# A nanobody against a helical surface of a UspA domain

A helical surface that mixes acidic, basic and nonpolar side chains poses an awkward problem: a binder must complement one charge without crowding its neighbor, while covering the nonpolar patches nearby. The target here is a UspA domain-containing protein from Burkholderiales, possibly one domain of the full protein.

Target sequence: MYKVLIAIDGSEHANRAIEAVARLPREPGDLEVVLVNVSNPVYYGDIPAPALQQVDEARRLQQERVLEDAAQLLRANGLTLGARHGTSGPVAAEIVELARETGAHLIAMGTRGMGAVGSLFLGSVALNVVHQSPVPVLLVK

Starting nanobody (VHH): EVQLVESGGGLVQTGDSLRLSCAASGSKYEIRLMAWFRQAPGKQRELVARVLLDGDALYADFAKVRFTISRDTAKQTVYLQMSSLRPEDTAVYYCAVQEGVRIYWGQGTQVTVSS

Folding the sequences together gives this model.
């Protein structure tokens, strides 16, 4: 079973990674997907405990929504979902660590979203994933 | 808000053909993917076929020979031509479209194939 970890963030550009993986030449059942979304909460000062709980709950609910939307899109592209993960922390490090833990053979993810004509650089997450990844990385425009 | 209207379902006999259609309206953004799913009683909803904006089509194994998906981008309509229908094709058929990051669903149309 060939395992592809797809990192998504709720943008159309990130979700194009799902479409690209769906177009790879394969037989049915040869490939399964691990979906991942990593949130990186940033504190902007001291937040009282009740407000922090509300912010954390909202973050978690949005992460679940992002993952569910991606899972539906994955199914509509005929891909097999093996697992999905919502985590928090440094985004590139979490993606790479999960690829190791799940035994993924490939990481697929979007770039920063501007086309090659409109952008002269990779997004910082994509760059860091490429540098740290123990497996090939498919970057999708 | 995207609205989906399916039509073309009904009661037919084994060996008959049906053409399902689904018109999307109210979209504000490009519809990239249009698809048909089905759900038989007591079973999970399963992909039948999907077609992308560039015409690339993907079929479930059971549909590859007997069903054809197509789309008319100008009308924002997706079709499913079903041929050589069998009793196991009996299900509610759902239209689905991708607008932006979301999948939108129709209400479904019943297809019943009698033996």
């Amino acid at each position: 079973m060939y395992k592809v970890l797809i990192a998504i963030d709720g943008s159309e550009h990130a979700n194009r990674a799902i479409e690209a993986v769906a177009r790879l030449p394969r037989e049915p059942g040869d490939l399964e997907v691990v979906l991942v979304n990593v949130s990186n909460p940033v504190y902007y000062g001291d937040i009282p405990a009740p407000a922090l709980q509300q912010v954390d709950e909202a973050r978690r609910l949005q992460q679940e929504r992002v993952l569910e939307d991606a899972a539906q899109l994955l199914r509509a592209n005929g891909l097999t979902l093996g697992a999905r993960h919502g985590t928090s922390g440094p985004v590139a490090a979490e993606i790479v660590e999960l690829a190791r833990e799940t035994g993924a053979h490939l990481i697929a993810m979007g770039t920063r979203g501007m086309g090659a004509v409109g952008s002269l650089f990779l997004g910082s997450v994509a760059l860091n994933v490429v540098h740290q990844s123990p497996v090939p990385v498919l970057l999708v425009k | 808000e995207v609205q989906l209207v399916e039509s073309g379902g009904g009661l037919v006999q084994t060996g008959d053909s049906l053409r399902l259609s689904c018109a999307a309206s109210g979209s504000k953004y490009e519809i990239r993917l249009m698809a048909w799913f089905r759900q038989a009683p007591g079973k999970q909803r399963e992909l039948v076929a999907r077609v992308l904006l560039d015409g690339d089509a993907l079929y479930a194994d059971f549909a590859k020979v007997r069903f054809t998906i197509s789309r008319d981008t100008a009308k924002q309509t997706v079709y499913l031509q079903m041929s050589s229908l069998r009793p196991e094709d009996t299900a509610v058929y759902y239209c689905a479209v991708q607008e932006g990051v979301r999948i939108y669903w129709g209400q479904g149309t019943q297809v019943t194939v009698s033996s």

Residues are numbered sequentially along each chain, without an antibody numbering scheme. All structures and binding outcomes here are computational predictions, and none has been measured. Each trial makes one or more swaps in the binder and is compared with the template, the best design up to that point.

## The loops facing target E12, E19 and R23

Trial 1 combines L33I in CDR1 with D54Y in CDR2. Binder L33 rests on target A76, and D54 forms a salt bridge with target R23. The variant scores far below the template, with no reliable binding pose. Losing the charge pair is a plausible cause, but this trial cannot separate the swaps.

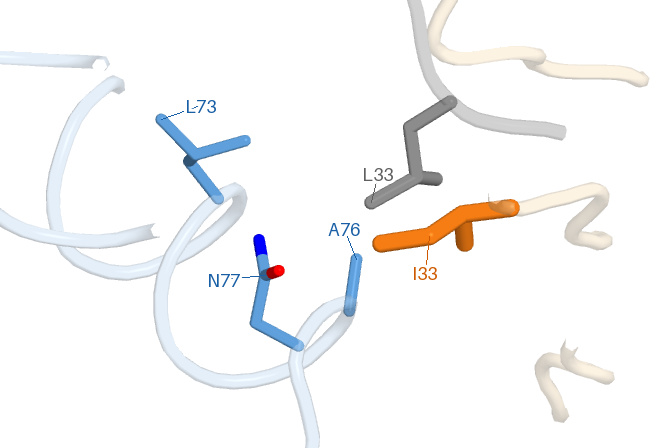
L33I near target L73, A76 and N77, with the old side chain gray, the new one orange and target residues blue. Throughout, dashed lines are the polar contacts of just the one model drawn; the description keeps to bonds found in a majority of the models.

Trial 2 pairs R32Q in CDR1 with G100L in CDR3. Binder R32 bridges to target E19 while lying near the like-charged R16, and G100 only grazes target E12. The pair underperforms badly in silico, and its placement is uncertain. Glutamine gives up a salt bridge and leucine brings a nonpolar group toward an acid, so either could be responsible.

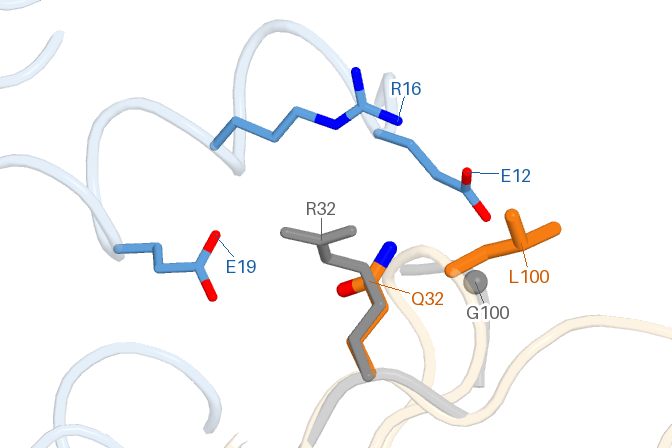
R32Q and G100L laid onto the earlier design's pose, with target E12, R16 and E19.

Trial 3 makes G100R alone, at the glycine that skims target E12. It scores above the template and replaces it. The arginine lies against E12 and forms a salt bridge with it, so the gain probably comes from reaching a residue that glycine leaves largely unengaged.

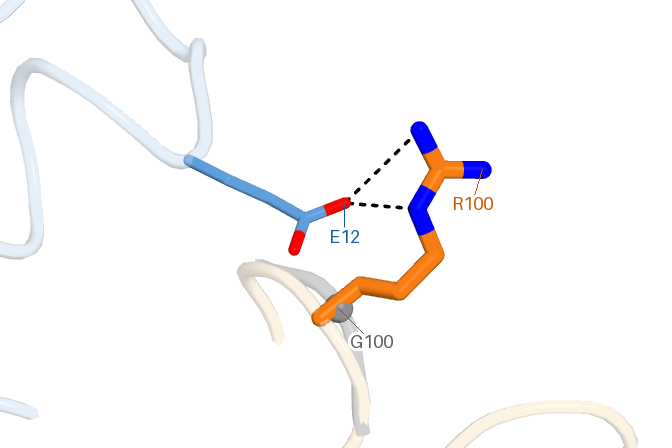
G100R beside target E12.

In trial 4, L53S changes a CDR2 leucine that has no persistent target contact. The swap outperforms the template in silico and is carried forward with G100R. Serine makes no lasting contact either, but binder D56 gains a salt bridge with target R23. The benefit may be indirect, through a change in how the loop sits.

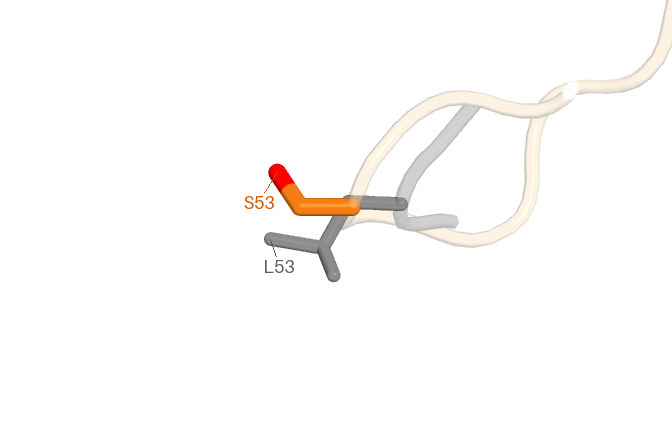
L53S, with no target residue close enough to be drawn.

## CDR2 and CDR3 across the helical face

Trial 5 introduces Q98R in CDR3, where glutamine lies against target L73. The design scores far below the template, and no dependable pose emerges. A longer, charged side chain may fit poorly against this nonpolar surface.

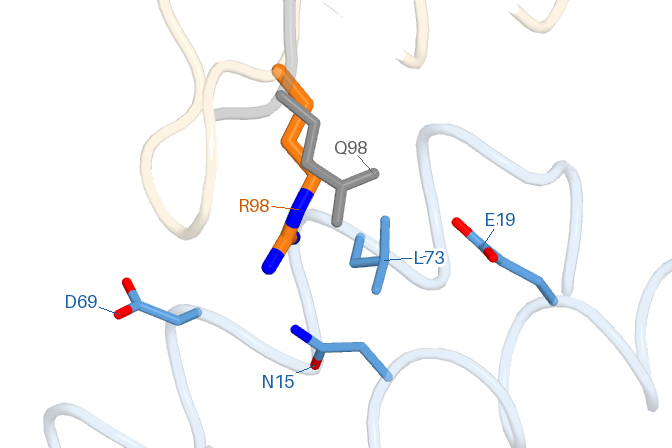
Q98R among target N15, E19, D69 and L73.

Trial 6 joins L52I in CDR2 to R100K in CDR3. Binder L52 touches target E19 only lightly here, while R100 packs and pairs with target E12. The variant scores level with the template, which is retained. I52 brushes E19 and R23, and K100 still lies against E12 but without the salt bridge. Unless the swaps offset each other, a long basic side chain at 100 may be enough without that exact pairing.

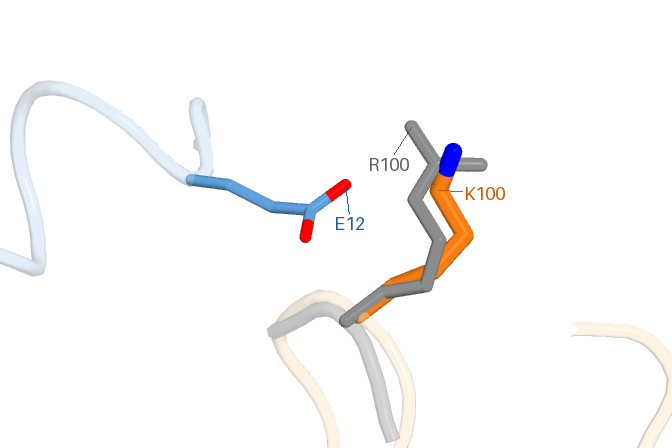
R100K beside target E12.

Trial 7 makes L52F and D56N in CDR2, changing the leucine that grazes target E19 and the aspartate paired with target R23. Together they underperform by a wide margin in silico and leave the pose unresolved. The ring may crowd the interface, or the neutral amide may hold R23 poorly; neither effect is isolated.

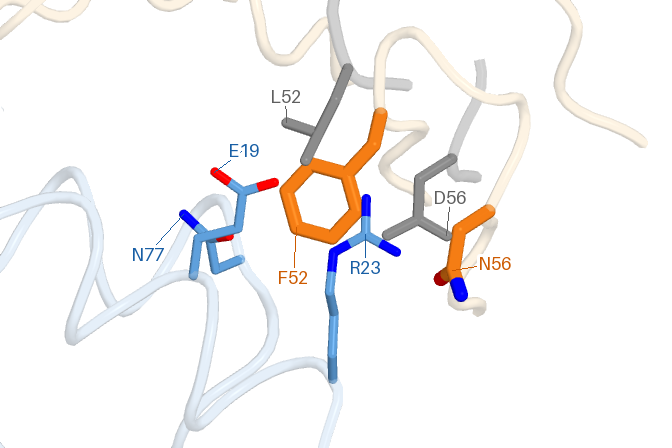
L52F and D56N near target E19, R23 and N77.

Trial 8 tests R50T, at a CDR2 arginine that hydrogen-bonds to target N77. The result scores far below the template, with no trustworthy complex. Threonine can also donate a hydrogen bond, but is probably too short to make this one.

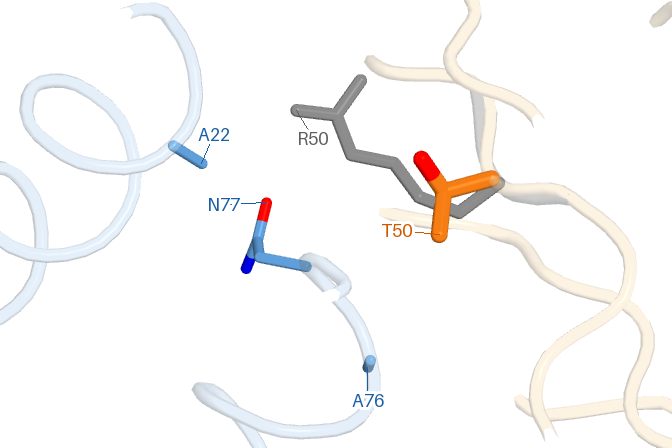
R50T laid onto the earlier design's pose, with target A22, A76 and N77.

Trial 9 turns to R102N in CDR3. Binder R102 forms a salt bridge with target D69, close to the target's positive R65. The swap underperforms heavily in silico and yields no settled pose. Reaching D69 apparently matters more than relieving any repulsion from R65.

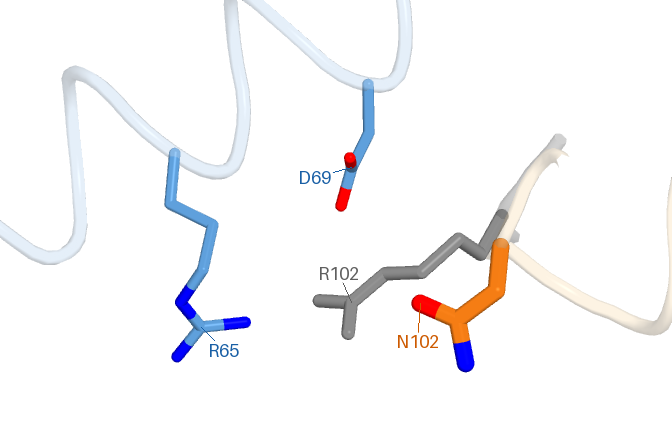
R102N laid onto the earlier design's pose, with target R65 and D69.

Trial 10 makes L52N, again at the leucine in light contact with target E19. It scores far below the template and cannot be placed reliably. So faint a contact does not explain the loss. Since isoleucine is tolerated in trial 6, a nonpolar side chain may help support CDR2 itself.

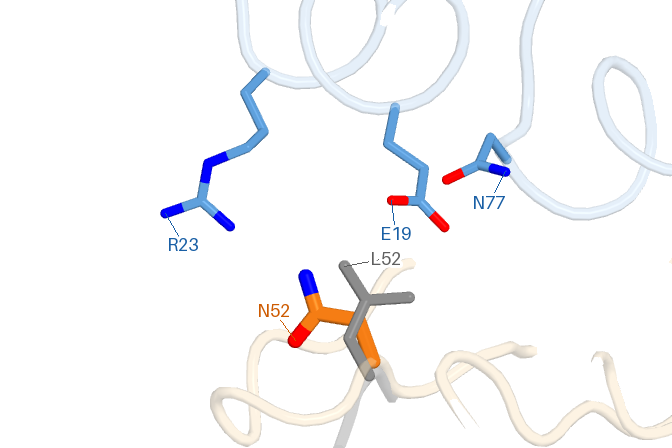
L52N near target E19, R23 and N77.

## Side-chain packing in CDR3 and CDR1

In trial 11, V101I enlarges the CDR3 valine that sits against target E12. The variant scores below the template. Isoleucine contacts target G10 and S11 instead, suggesting that the extra carbon shifts the side chain toward that loop at the expense of its fit on E12.

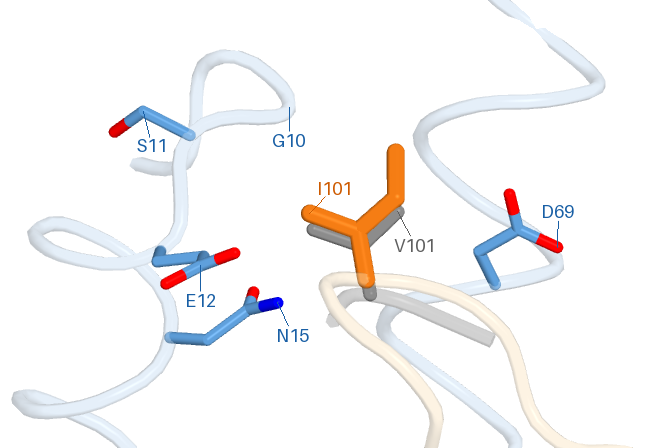
V101I among target G10, S11, E12, N15 and D69.

Trial 12 makes I103M in CDR3, where isoleucine covers target Q72 and L73. It scores about even with the template and is not adopted. Methionine keeps Q72 but loses L73, and binder R50 now lies near the like-charged target R23. Neither change brings a clear penalty, which suggests some latitude in nonpolar shape at 103.

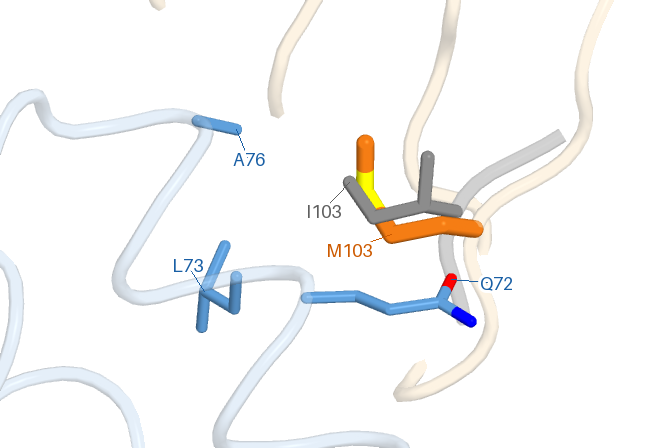
I103M near target Q72, L73 and A76.

Trial 13 applies R32Y to the CDR1 arginine that both rests on target E19 and pairs with its charge. The design underperforms sharply in silico, without a credible pose. Tyrosine offers bulk but no positive charge, so the lost salt bridge is the likely cause. This also fits trial 2, where glutamine occupies the position.

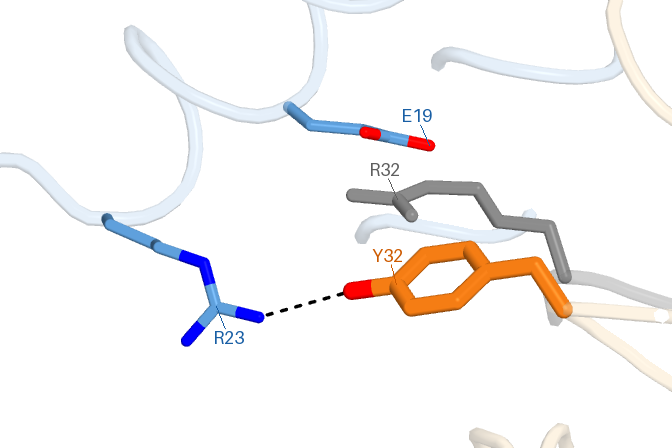
R32Y near target E19 and R23.

Trial 14 combines I31F in CDR1 with I103L in CDR3. Binder I31 has no stable target contact, whereas I103 lies on target Q72 and L73. The pair outperforms the template in silico, and both swaps are kept. F31 makes no stable contact either, while L103 retains both partners and adds target A76. Wider nonpolar coverage could explain the gain, although an indirect contribution from F31 cannot be excluded.

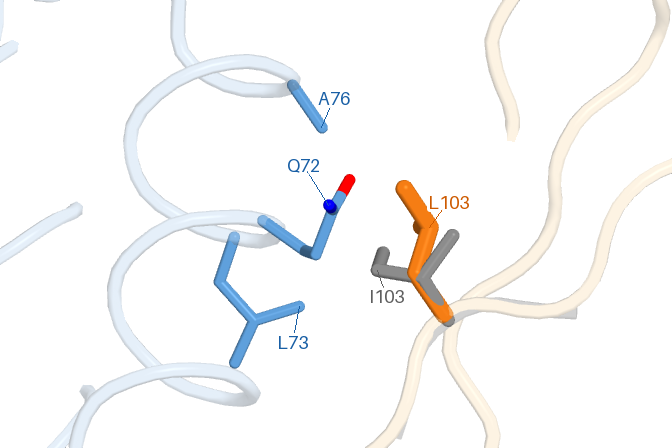
I103L near target Q72, L73 and A76.

## The helix from target D69 to N77

Trial 15 makes R50K, exchanging the arginine bonded to target N77 for another base. It scores far below the template, and the pose becomes uncertain. Positive charge alone seems insufficient; the reach and hydrogen-bond geometry of arginine's guanidinium group probably matter.

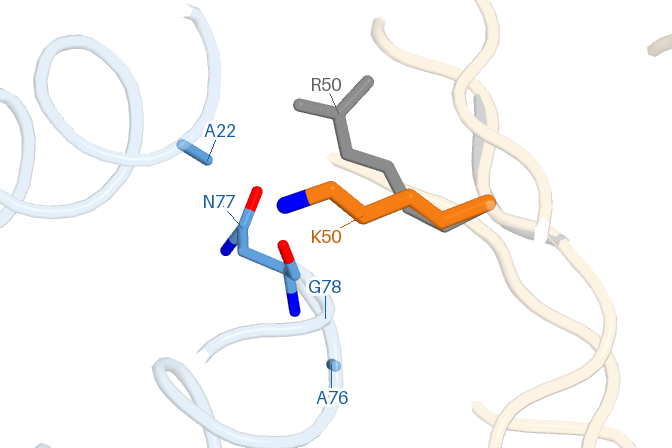
R50K laid onto the earlier design's pose, with target A22, A76, N77 and G78.

Trial 16, R50G, removes the side chain that bonds to target N77. This variant underperforms severely in silico and has no well-defined pose. As with threonine and lysine, the result points to a specific need for arginine, though glycine may also loosen the binder's backbone.

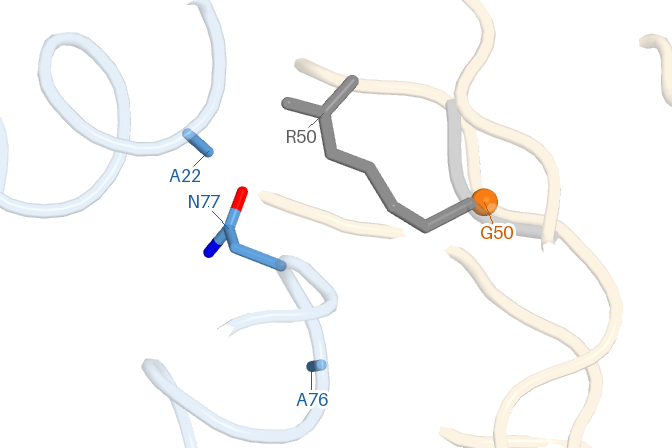
R50G laid onto the earlier design's pose, with target A22, A76 and N77.

Trial 17 places R102Y at the arginine paired with target D69 and close to target R65. It scores below the template. Tyrosine lies against D69 but cannot form the salt bridge. That remaining contact may be why the loss is smaller than with asparagine, although the two trials use different templates.

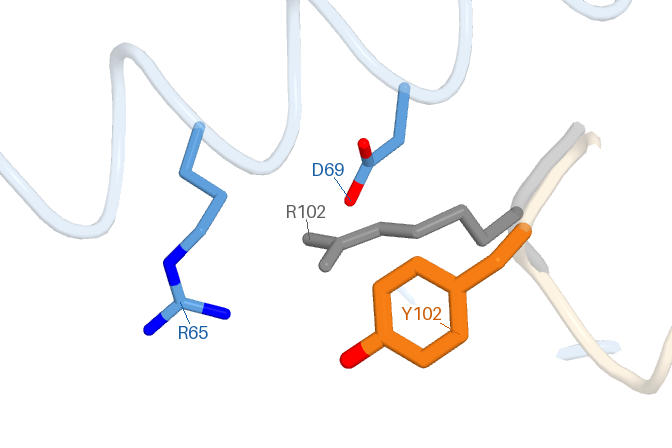
R102Y near target R65 and D69.

Trial 18 makes L33I alone, at the CDR1 leucine resting on target A76. The variant scores on a par with the template, which stays unchanged. Isoleucine keeps the A76 contact, while binder R32 no longer packs against target R16. This tolerance suggests that D54Y drives the loss in trial 1, with the caveat that the template has since changed.

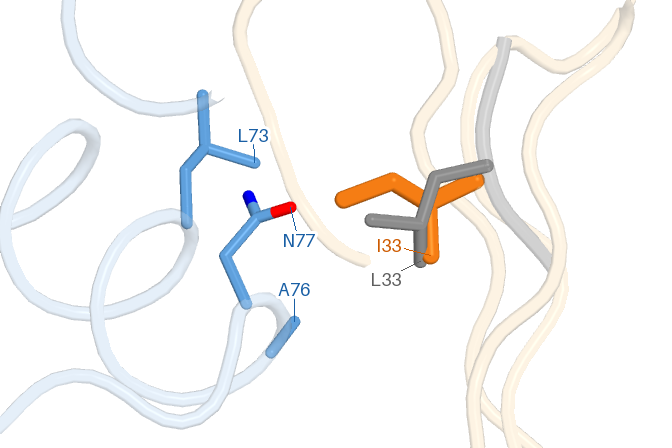
L33I near target L73, A76 and N77.

## The resulting interface

The best design overall comes from trial 14 and carries I31F, L53S, G100R and I103L. It scores far above the starting nanobody, and its interface is predicted with confidence.

Final sequence: EVQLVESGGGLVQTGDSLRLSCAASGSKYEFRLMAWFRQAPGKQRELVARVLSDGDALYADFAKVRFTISRDTAKQTVYLQMSSLRPEDTAVYYCAVQERVRLYWGQGTQVTVSS

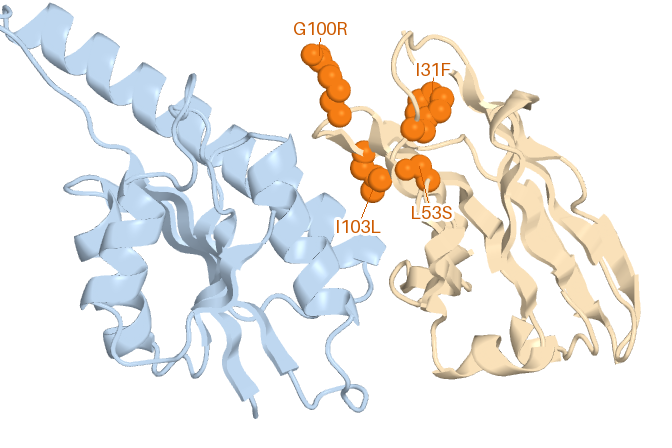
The whole final complex, with the target pale blue, the binder pale orange and side chains that differ from the start as orange spheres.

The predictions favor a binder that meets each polar group with a side chain of suitable charge and reach. Binder R32 pairs with target E19, R102 with target D69, and R50 hydrogen-bonds to target N77. Every tested variant that replaces one of these arginines scores lower, even though R32 and R102 sit near positive target residues. The models also favor a long basic residue at binder position 100 against target E12, and place a CDR2 acid, D56 in the final design, against target R23.

Around target Q72, L73 and A76, the predictions favor uncharged packing: leucine or isoleucine at binder position 33, glutamine at 98 and a nonpolar chain at 103, where the best design has leucine. Framework residues F37 and L47 help cover A76. Binder position 52 fares best with leucine or isoleucine, and 101 with the compact valine. Serine at 53 is preferred over leucine despite making no steady contact. The changes to avoid, on these predictions, are neutralizing binder positions 32 or 102, replacing R50 even with lysine, putting arginine at 98 or asparagine at 52, and adding bulk at 101.